Target, the phosphohistidine phosphatase SixA from Oceanospirillales: MLTDAMPKLVIVRHGQANPGADHDAERTLTATGEQEARLAGEWLAGRLHAPRIYSSPYRRAFQTAGLIATELQAEVQTMPWLTPDIAPNLVADQIINANSDLILVSHQPLVGRIESLMVDAQDLGQMWATAECRILEADLFAPGCMQLLSSWYPRH

Starting design, a 66-residue minibinder: NVNLAELSGEERAEVLARRAPKAFMEGWLKRIEEMLEEALSEGSSEEVIQKIRRTMERTIEILKNL

This is the structural model for those sequences.
């Protein structure tokens, strides 16, 4: 019995993506974006306990989640409430019952809006780097109740 | 004022978050209170009950400052 560890919520913006797809949802990661995702996974390794990974179904987010999952030996599930156009309040509603570590892989601006809602109870956003990770912690994943524990972004 | 009755649940939540942050957080307090009631009725562990109570207390504190 070492600690009363609280569950962690990780929010990740997808890695750098190619601009040139007929449909935005089909845009894939660049080689740089793939490396960013692998480094994010390496940084997350050892910081979480048996995490679940939820991803936007958009190709670039799902690729990012898959590369992180490889580093963590975790499973990925896509969720329609992680696409760029989703209201962050819907995300909060989906995750408040989580009782284990959780990784959300999504897009700008939603990642910043989720963080601001969960930490500050305000639906505001900041700019995130591609593949940026932020780890939040609380007893429950409720608006205004979480604290930023640590963050990471790729250096180029 | 926006006619809230004509909005979907998600549209209503977004309008409340922007225009009425106190009412928005009161909605979340109610949701957390319902979670506590459910946990008690299901015989959840004391650890789970206390996590919900601490979260409810934090939400009440947020409301006092809005």
């Amino acid at each position: 019995m070492l600690t009363d560890a609280m569950p962690k919520l990780v929010i990740v913006r997808h890695g750098q993506a190619n601009p040139g797809a007929d449909h935005d949802a089909e845009r894939t990661l660049t080689a740089t974006g793939e490396q960013e995702a692998r480094l994010a996974g390496e940084w997350l390794a050892g910081r979480l306990h048996a995490p679940r990974i939820y991803s936007s179904p958009y190709r670039r987010a799902f690729q990012t989640a898959g590369l992180i999952a490889t580093e963590l030996q975790a499973e990925v599930q896509t969720m329609p409430w992680l696409t760029p156009d989703i209201a962050p309040n819907l995300v909060a509603d989906q995750i408040i019952n989580a009782n284990s570590d959780l990784i959300l892989v999504s897009h700008q601006p939603l990642v910043g809006r989720i963080e601001s809602l969960m930490v500050d109870a305000q639906d505001l956003g900041q700019m995130w780097a591609t593949a940026e990770c932020r780890i939040l912690e609380a007893d429950l994943f409720a608006p205004g109740c979480m604290q930023l524990l640590s963050s990471w972004y790729p250096r180029h | 004022n926006v006619n809230l009755a004509e909005l979907s649940g998600e549209e209503r939540a977004e309008v409340l978050a922007r225009r009425a942050p106190k009412a928005f957080m009161e909605g979340w307090l109610k949701r957390i209170e319902e979670m506590l009631e459910e946990a008690l009725s299901e015989g959840s562990s004391e650890e789970v009950i206390q996590k919900i109570r601490r979260t409810m207390e934090r939400t009440i504190e947020i409301l006092k400052n809005l």

The binder met SixA with two helices. The first lay against target helix residues including Asn89, Asp93, Ile96 and Leu117, and reached the loop residues Ala121 and Pro143. The second followed the target loop from Asp139 to Cys145. All structures and binding effects here came from computer models, not from measurements. Each step was made on the best design so far, called the parent sequence, and compared with it.

## Step 1: M35H

Binder Met35, in the first helix, rested against target Ile96. With histidine in its place, predicted affinity fell sharply, and the change was dropped. His35 only grazed target Asn97 and Leu140, and new contacts elsewhere with target Asp93 and Asp4 did not compensate. A rigid, polar ring probably suits this nonpolar patch less well than flexible methionine.

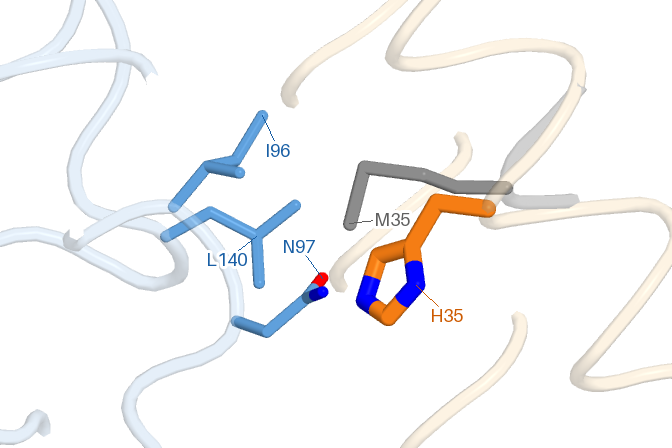
M35H near target Ile96, Asn97 and Leu140, with the old side chain gray, the new one orange and target residues blue. Throughout, dashed lines are the polar contacts of just the one model drawn; a bond that most other predictions lack is treated as absent in the text.

## Step 2: I62L

Ile62, in the binder's second helix, sat against target Gly144. Leucine left computed binding about level and was not adopted. It met the same glycine, so either branching pattern seems to fit.

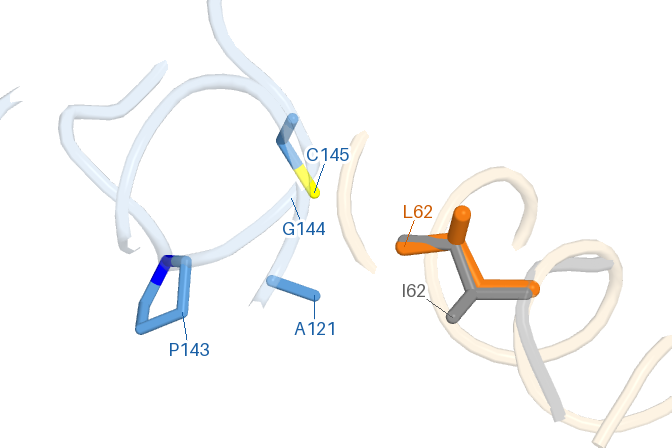
I62L beside target Ala121, Pro143, Gly144 and Cys145.

## Step 3: E14Y+T59D

Binder Glu14 and Thr59 only brushed target Ala87 and Cys145, respectively. The pair of changes was predicted to weaken binding greatly and was discarded. No reliable bound arrangement emerged. Burying an aspartate's charge near the target loop may have been costly, but the tyrosine could also be responsible.

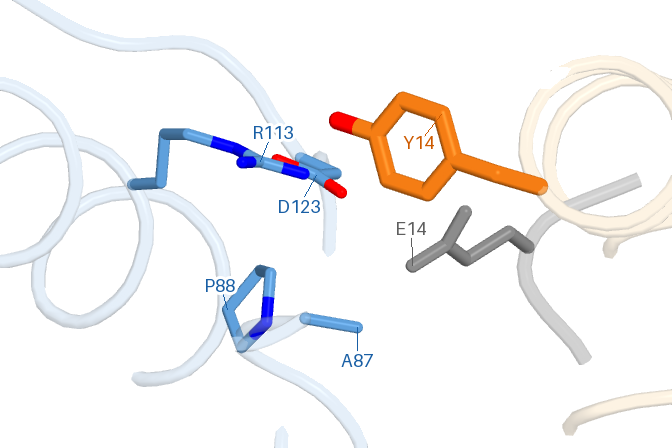
E14Y laid onto the parent's pose, near target Ala87, Pro88, Arg113 and Asp123.

## Step 4: M25G

Binder Met25 lay against target Ala121 and Pro143. The glycine variant was predicted to bind far worse, so methionine stayed. The variant's placement on the target was uncertain. Glycine removes the packing side chain and tends to destabilize helices, and either effect could explain the loss.

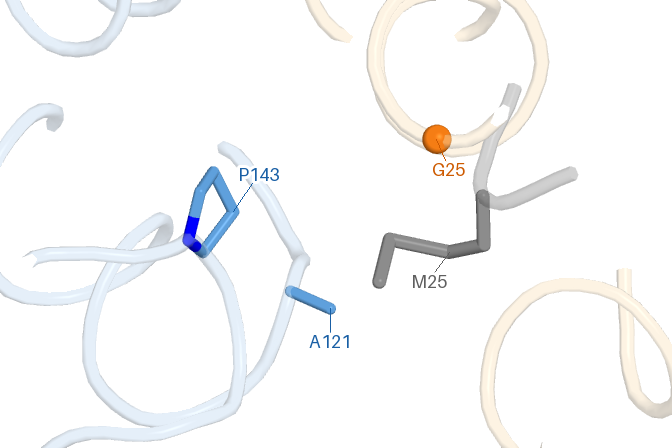
M25G next to target Ala121 and Pro143.

## Step 5: P21M

Pro21, in the binder's first helix, had no consistent contact with the target. Computed binding went up with methionine, and P21M entered the parent sequence.

Met21 reached target Leu117, Ala121 and Gln122. Nearby, binder Phe24, Trp28 and Met35 gained contacts with target Pro143, Ala142 and Leu140, respectively, while Met25 lost target Ala121 and Trp28 lost target Asn89. The longer side chain probably helped by covering more nonpolar surface, and removing a proline may also have eased the helix.

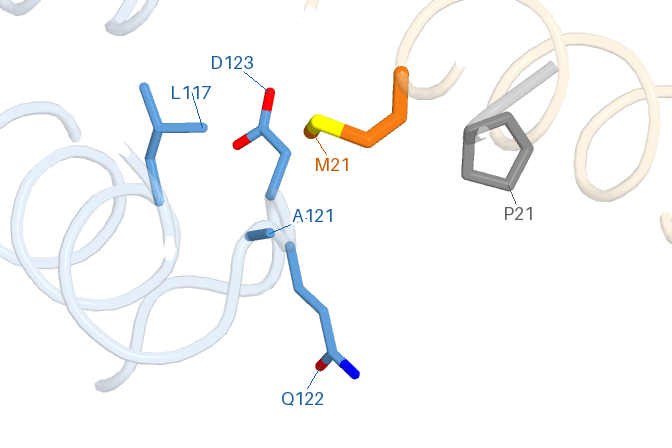
P21M among target Leu117, Ala121, Gln122 and Asp123.

## Step 6: R31K+K51R

Binder Arg31 formed a salt bridge with target Asp93. Binder Lys51 hydrogen-bonded to the backbone of target Thr3 and Ala5 and leaned on Asp139. The predicted effect of the exchange was positive, and both changes were carried forward.

Lys31 kept the salt bridge and added packing against target Ile96. Arg51 kept the lysine's contacts and added a hydrogen bond to the backbone of target Asp139. Arginine's several donor groups plausibly suit a position between two stretches of backbone, although neither change was tested alone.

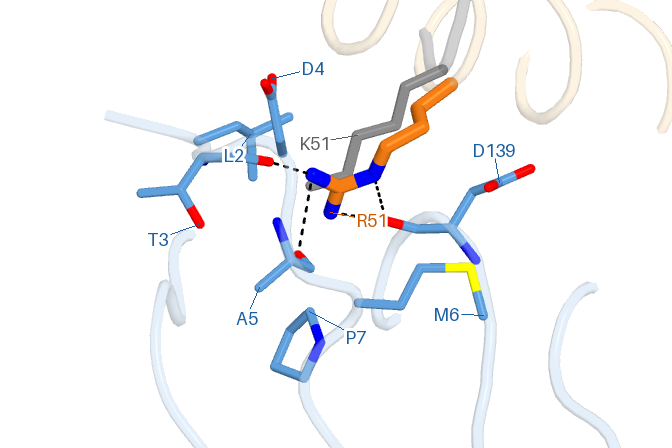
K51R with target residues Leu2 through Pro7 and Asp139.

## Step 7: F24V+R54M

Binder Phe24 touched target Asn89, Leu117 and Pro143, and binder Arg54 made a salt bridge with target Asp139. Predicted affinity hardly moved, and the parent sequence was retained.

Val24 and Met54 made only glancing contact with target Asn89 and Asp139, respectively. Among other shifts, binder Trp28 moved its hydrogen bond from target Asp93 to Asn89. The contacts do not explain why these losses cost so little.

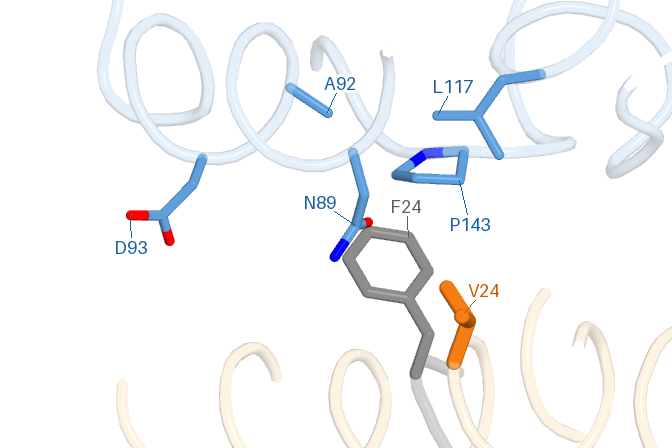
F24V near target Asn89, Leu117 and Pro143.

## Step 8: S45Y+R58Y

Ser45, in the loop between the binder's helices, hydrogen-bonded to target Asp4. Binder Arg58 bonded to the backbone of target Gly144 and lay against Cys145. Computed binding went down steeply with the two tyrosines, and neither was kept. The complex could not be modelled with confidence. Bulky rings may have disrupted either hydrogen bond, and their effects cannot be separated.

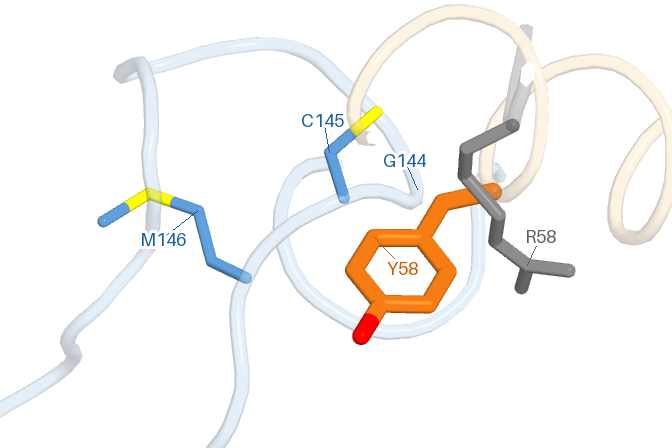
R58Y laid onto the parent's pose, beside target Gly144, Cys145 and Met146.

## Step 9: E57A

Binder Glu57 had no regular partner on the target. The alanine variant was predicted to bind about as well and was not taken up. Ala57 also stayed clear of the target, which probably explains the indifference.

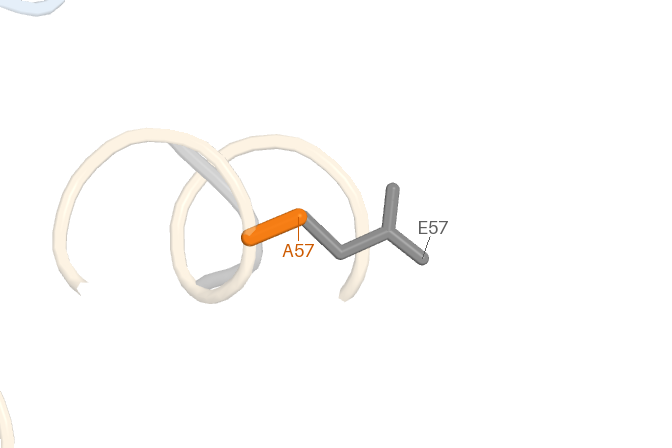
E57A, with no target residue close enough to be drawn.

## Step 10: F24H+R51Y+I52R

Binder Phe24 met target Asn89, Leu117 and Pro143, Arg51 bonded to the target backbone at Thr3, Ala5 and Asp139, and Ile52 rested on target Leu2. The predicted effect was strongly negative, so the set was discarded. No dependable pose was found. Losing arginine's hydrogen bonds and placing a charge against a leucine are both plausible causes, though no change was isolated.

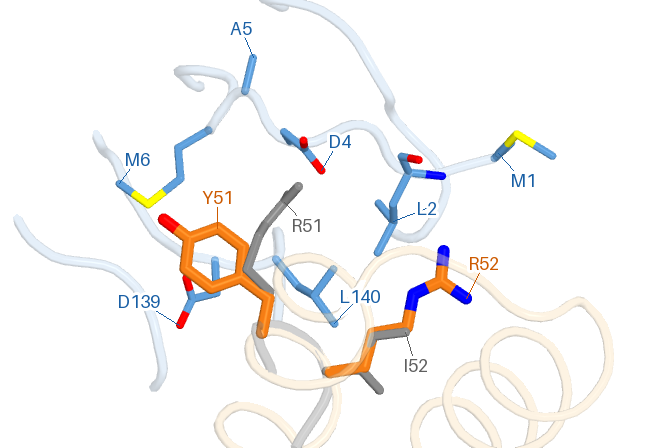
R51Y+I52R laid onto the parent's pose, near target Leu2, Ala5, Asp139 and Leu140.

## Step 11: N1S+W28M+E47R

Binder Asn1 had no stable target contact, and Glu47 lay against target Asp4. Binder Trp28 covered target Ala92, Ile96, Ala142 and Pro143 and hydrogen-bonded to Asp93. Predicted affinity rose, and all three changes joined the parent sequence.

Ser1 remained unengaged, Met28 packed against target Asp93 and Pro143, and Arg47 still met target Asp4. Binder Lys31 lost its contact with target Ile96. These contacts do not account for the gain. Methionine may fit more easily than tryptophan, or removing a negative charge beside target Asp4 may have relieved repulsion.

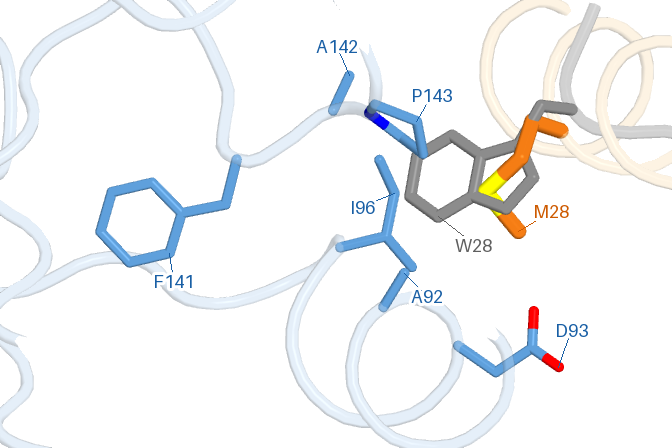
W28M among target Ala92, Asp93, Ile96, Ala142 and Pro143.

## Step 12: I32Y+R51L

Binder Ile32 skimmed target Ile96, Leu140 and Ala142, while Arg51 linked the backbones of target Thr3, Ala5 and Asp139. This variant was predicted to bind much worse and was set aside.

Tyr32 packed against target Ile96. Leu51 still touched target Asp139 but made none of the hydrogen bonds, and contacts elsewhere with target Leu2, Asp4 and Leu140 disappeared. Losing the arginine probably loosened the hold on the target's N-terminal segment, though the bulkier tyrosine may have contributed.

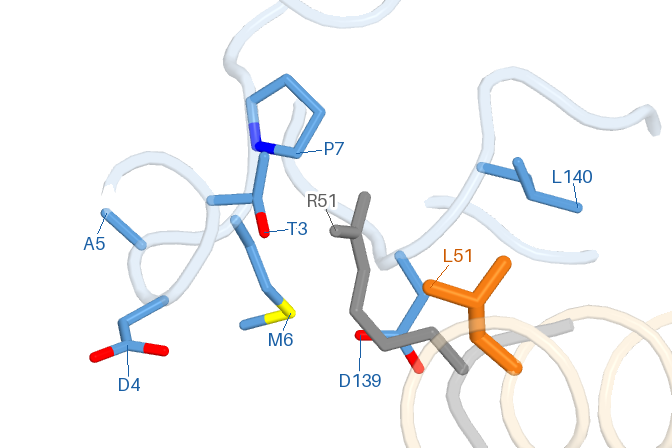
R51L near target Thr3, Ala5, Asp139 and Leu140.

## Step 13: E42D+S45R+I62Q

Binder Glu42 touched target Met1, Ser45 hydrogen-bonded to target Asp4, and Ile62 sat on target Ala121 and Gly144. Together the changes were predicted to weaken binding severely, and none was retained. The bound geometry was uncertain. Crowding at position 45 or a polar amide in the packing site of position 62 could each have played a part.

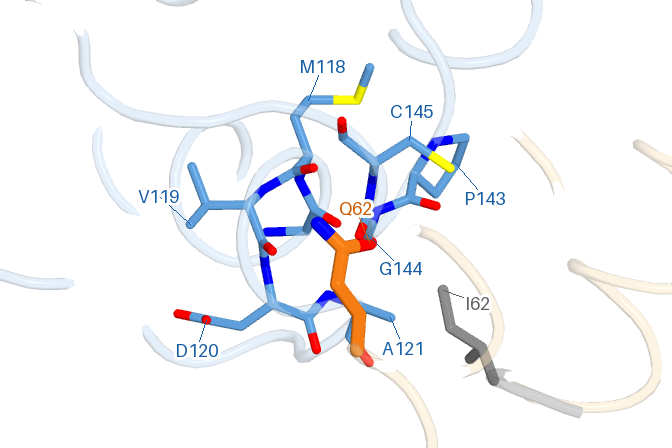
I62Q laid onto the parent's pose, near target Leu117, Ala121, Pro143 and Gly144.

## Step 14: R47A

Binder Arg47 lay against target Asp4. Computed binding was essentially unchanged with alanine, and the parent sequence kept arginine. Ala47 still touched that aspartate, which suggests that a positive charge is not needed here.

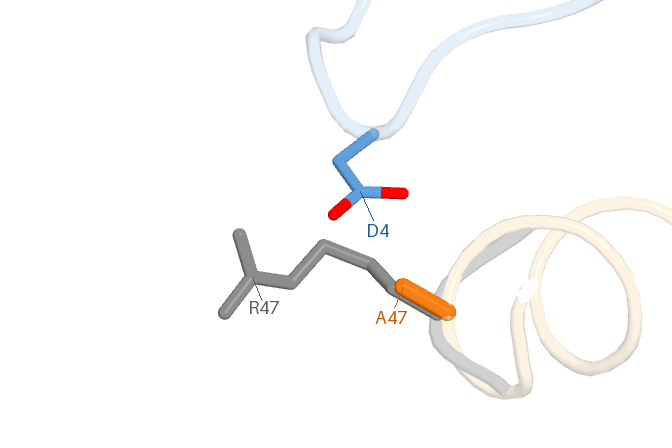
R47A beside target Asp4.

## Step 15: M21S+M25Q+E42Y

Binder Met21 covered target Leu117, Ala121 and Gln122, Met25 met target Pro143, and Glu42 met target Met1. Predicted affinity fell, and the changes were dropped.

Ser21 no longer held any target contact, and Gln25 only grazed target Ala121 and Pro143. Tyr42 stayed on target Met1, and binder Ile32 gained contact with target Ile96. The lost methionine packing is the likeliest cause, although it was not tested separately.

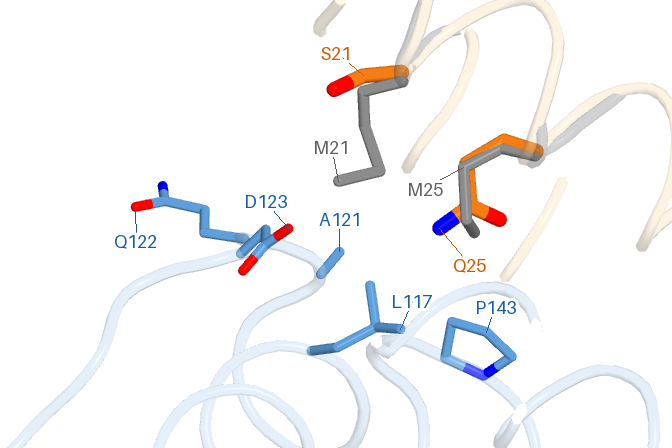
M21S+M25Q near target Leu117, Ala121, Gln122 and Pro143.

## Step 16: M21P+K31R+R47E

These changes restored three starting residues. Binder Met21 had covered target Leu117, Ala121 and Gln122, Lys31 had paired with target Asp93, and Arg47 had touched target Asp4. Computed binding went far down, leaving the parent sequence in place.

No trustworthy pose emerged. The loss agrees with the advantage of methionine over proline in step 5, but the other two reversions may have added to it.

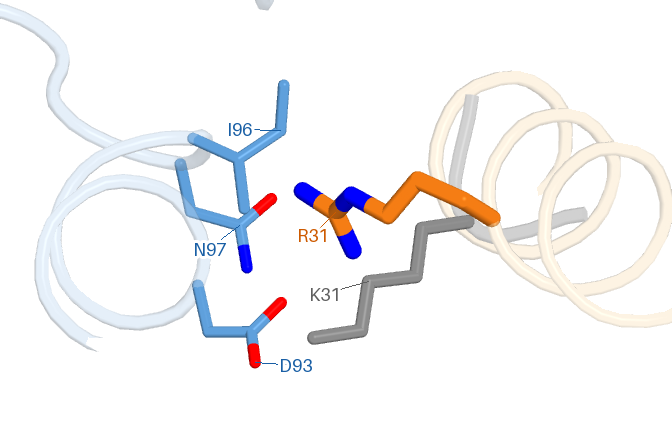
K31R laid onto the parent's pose, beside target Asp93, Ile96 and Asn97.

## Step 17: F24Q+K31G+E42I

Binder Phe24 contacted target Asn89, Leu117 and Pro143, Lys31 formed the salt bridge to target Asp93, and Glu42 touched target Met1. The predicted effect was negative, and the set was not kept.

Gln24 retained only target Asn89, while Gly31 and Ile42 had no lasting contacts. Since valine at position 24 had been tolerated in step 7, the missing salt bridge or a glycine within the helix may have mattered more.

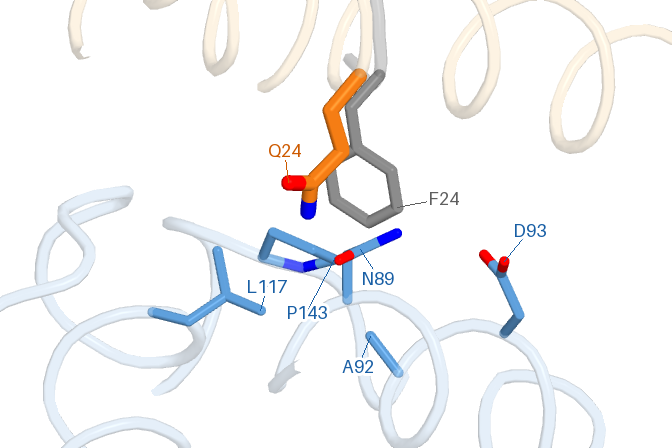
F24Q near target Asn89, Asp93, Leu117 and Pro143.

## Step 18: E6L+V48I

Binder Glu6 had no consistent target contact, and Val48 rested on target Leu2 and Thr3. Predicted affinity stayed about the same, so neither change was adopted. Leu6 remained unengaged and Ile48 kept both of valine's partners, suggesting room for an extra carbon but little benefit from it.

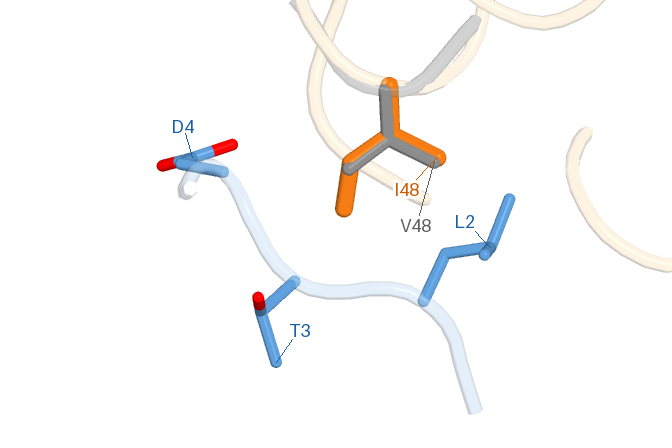
V48I beside target Leu2, Thr3 and Asp4.

## The final design and what the predictions favor

The best design was the parent sequence established in step 11: SVNLAELSGEERAEVLARRAMKAFMEGMLKKIEEMLEEALSEGSSERVIQRIRRTMERTIEILKNL

It carried N1S+P21M+W28M+R31K+E47R+K51R and was predicted to bind far better than the starting design, with a confidently modelled interface.

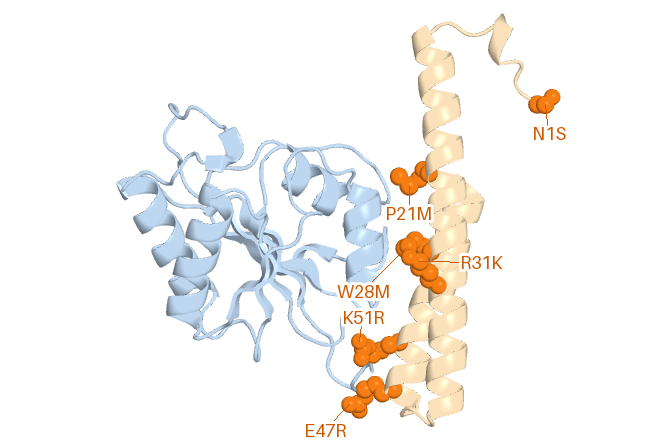
The whole final complex, with the target pale blue, the binder pale orange and side chains that differ from the start as orange spheres.

Along the binder's first helix, the predictions favor long, flexible, nonpolar side chains: Met21 on target Leu117 and Ala121, Met25 on target Pro143, and Met35 by target Asn97 and Leu140. Single changes support each of these. Met28 and the Lys31 salt bridge to target Asp93 complete that face, though they were tested only in combinations.

Along the second helix, the predictions favor hydrogen-bond donors that reach the target backbone, with Arg51 bonding to target Thr3, Ala5 and Asp139, and Arg58 to target Gly144. The small, polar Ser45 in the preceding loop meets target Asp4. Evidence for these also comes from combined changes. Aliphatic side chains suit binder positions 48 and 52 against target Leu2, and position 62 against target Gly144.

Binder positions 6, 24, 47, 54 and 57 each accepted a quite different residue with little predicted effect. The models argue against trading the methionines at 21, 25 and 35 for small or polar residues, and against proline or glycine on the contact face of the first helix. More tentatively, they disfavor replacing the backbone-binding arginines, enlarging Ser45, or putting polar or charged groups at positions 52, 59 and 62.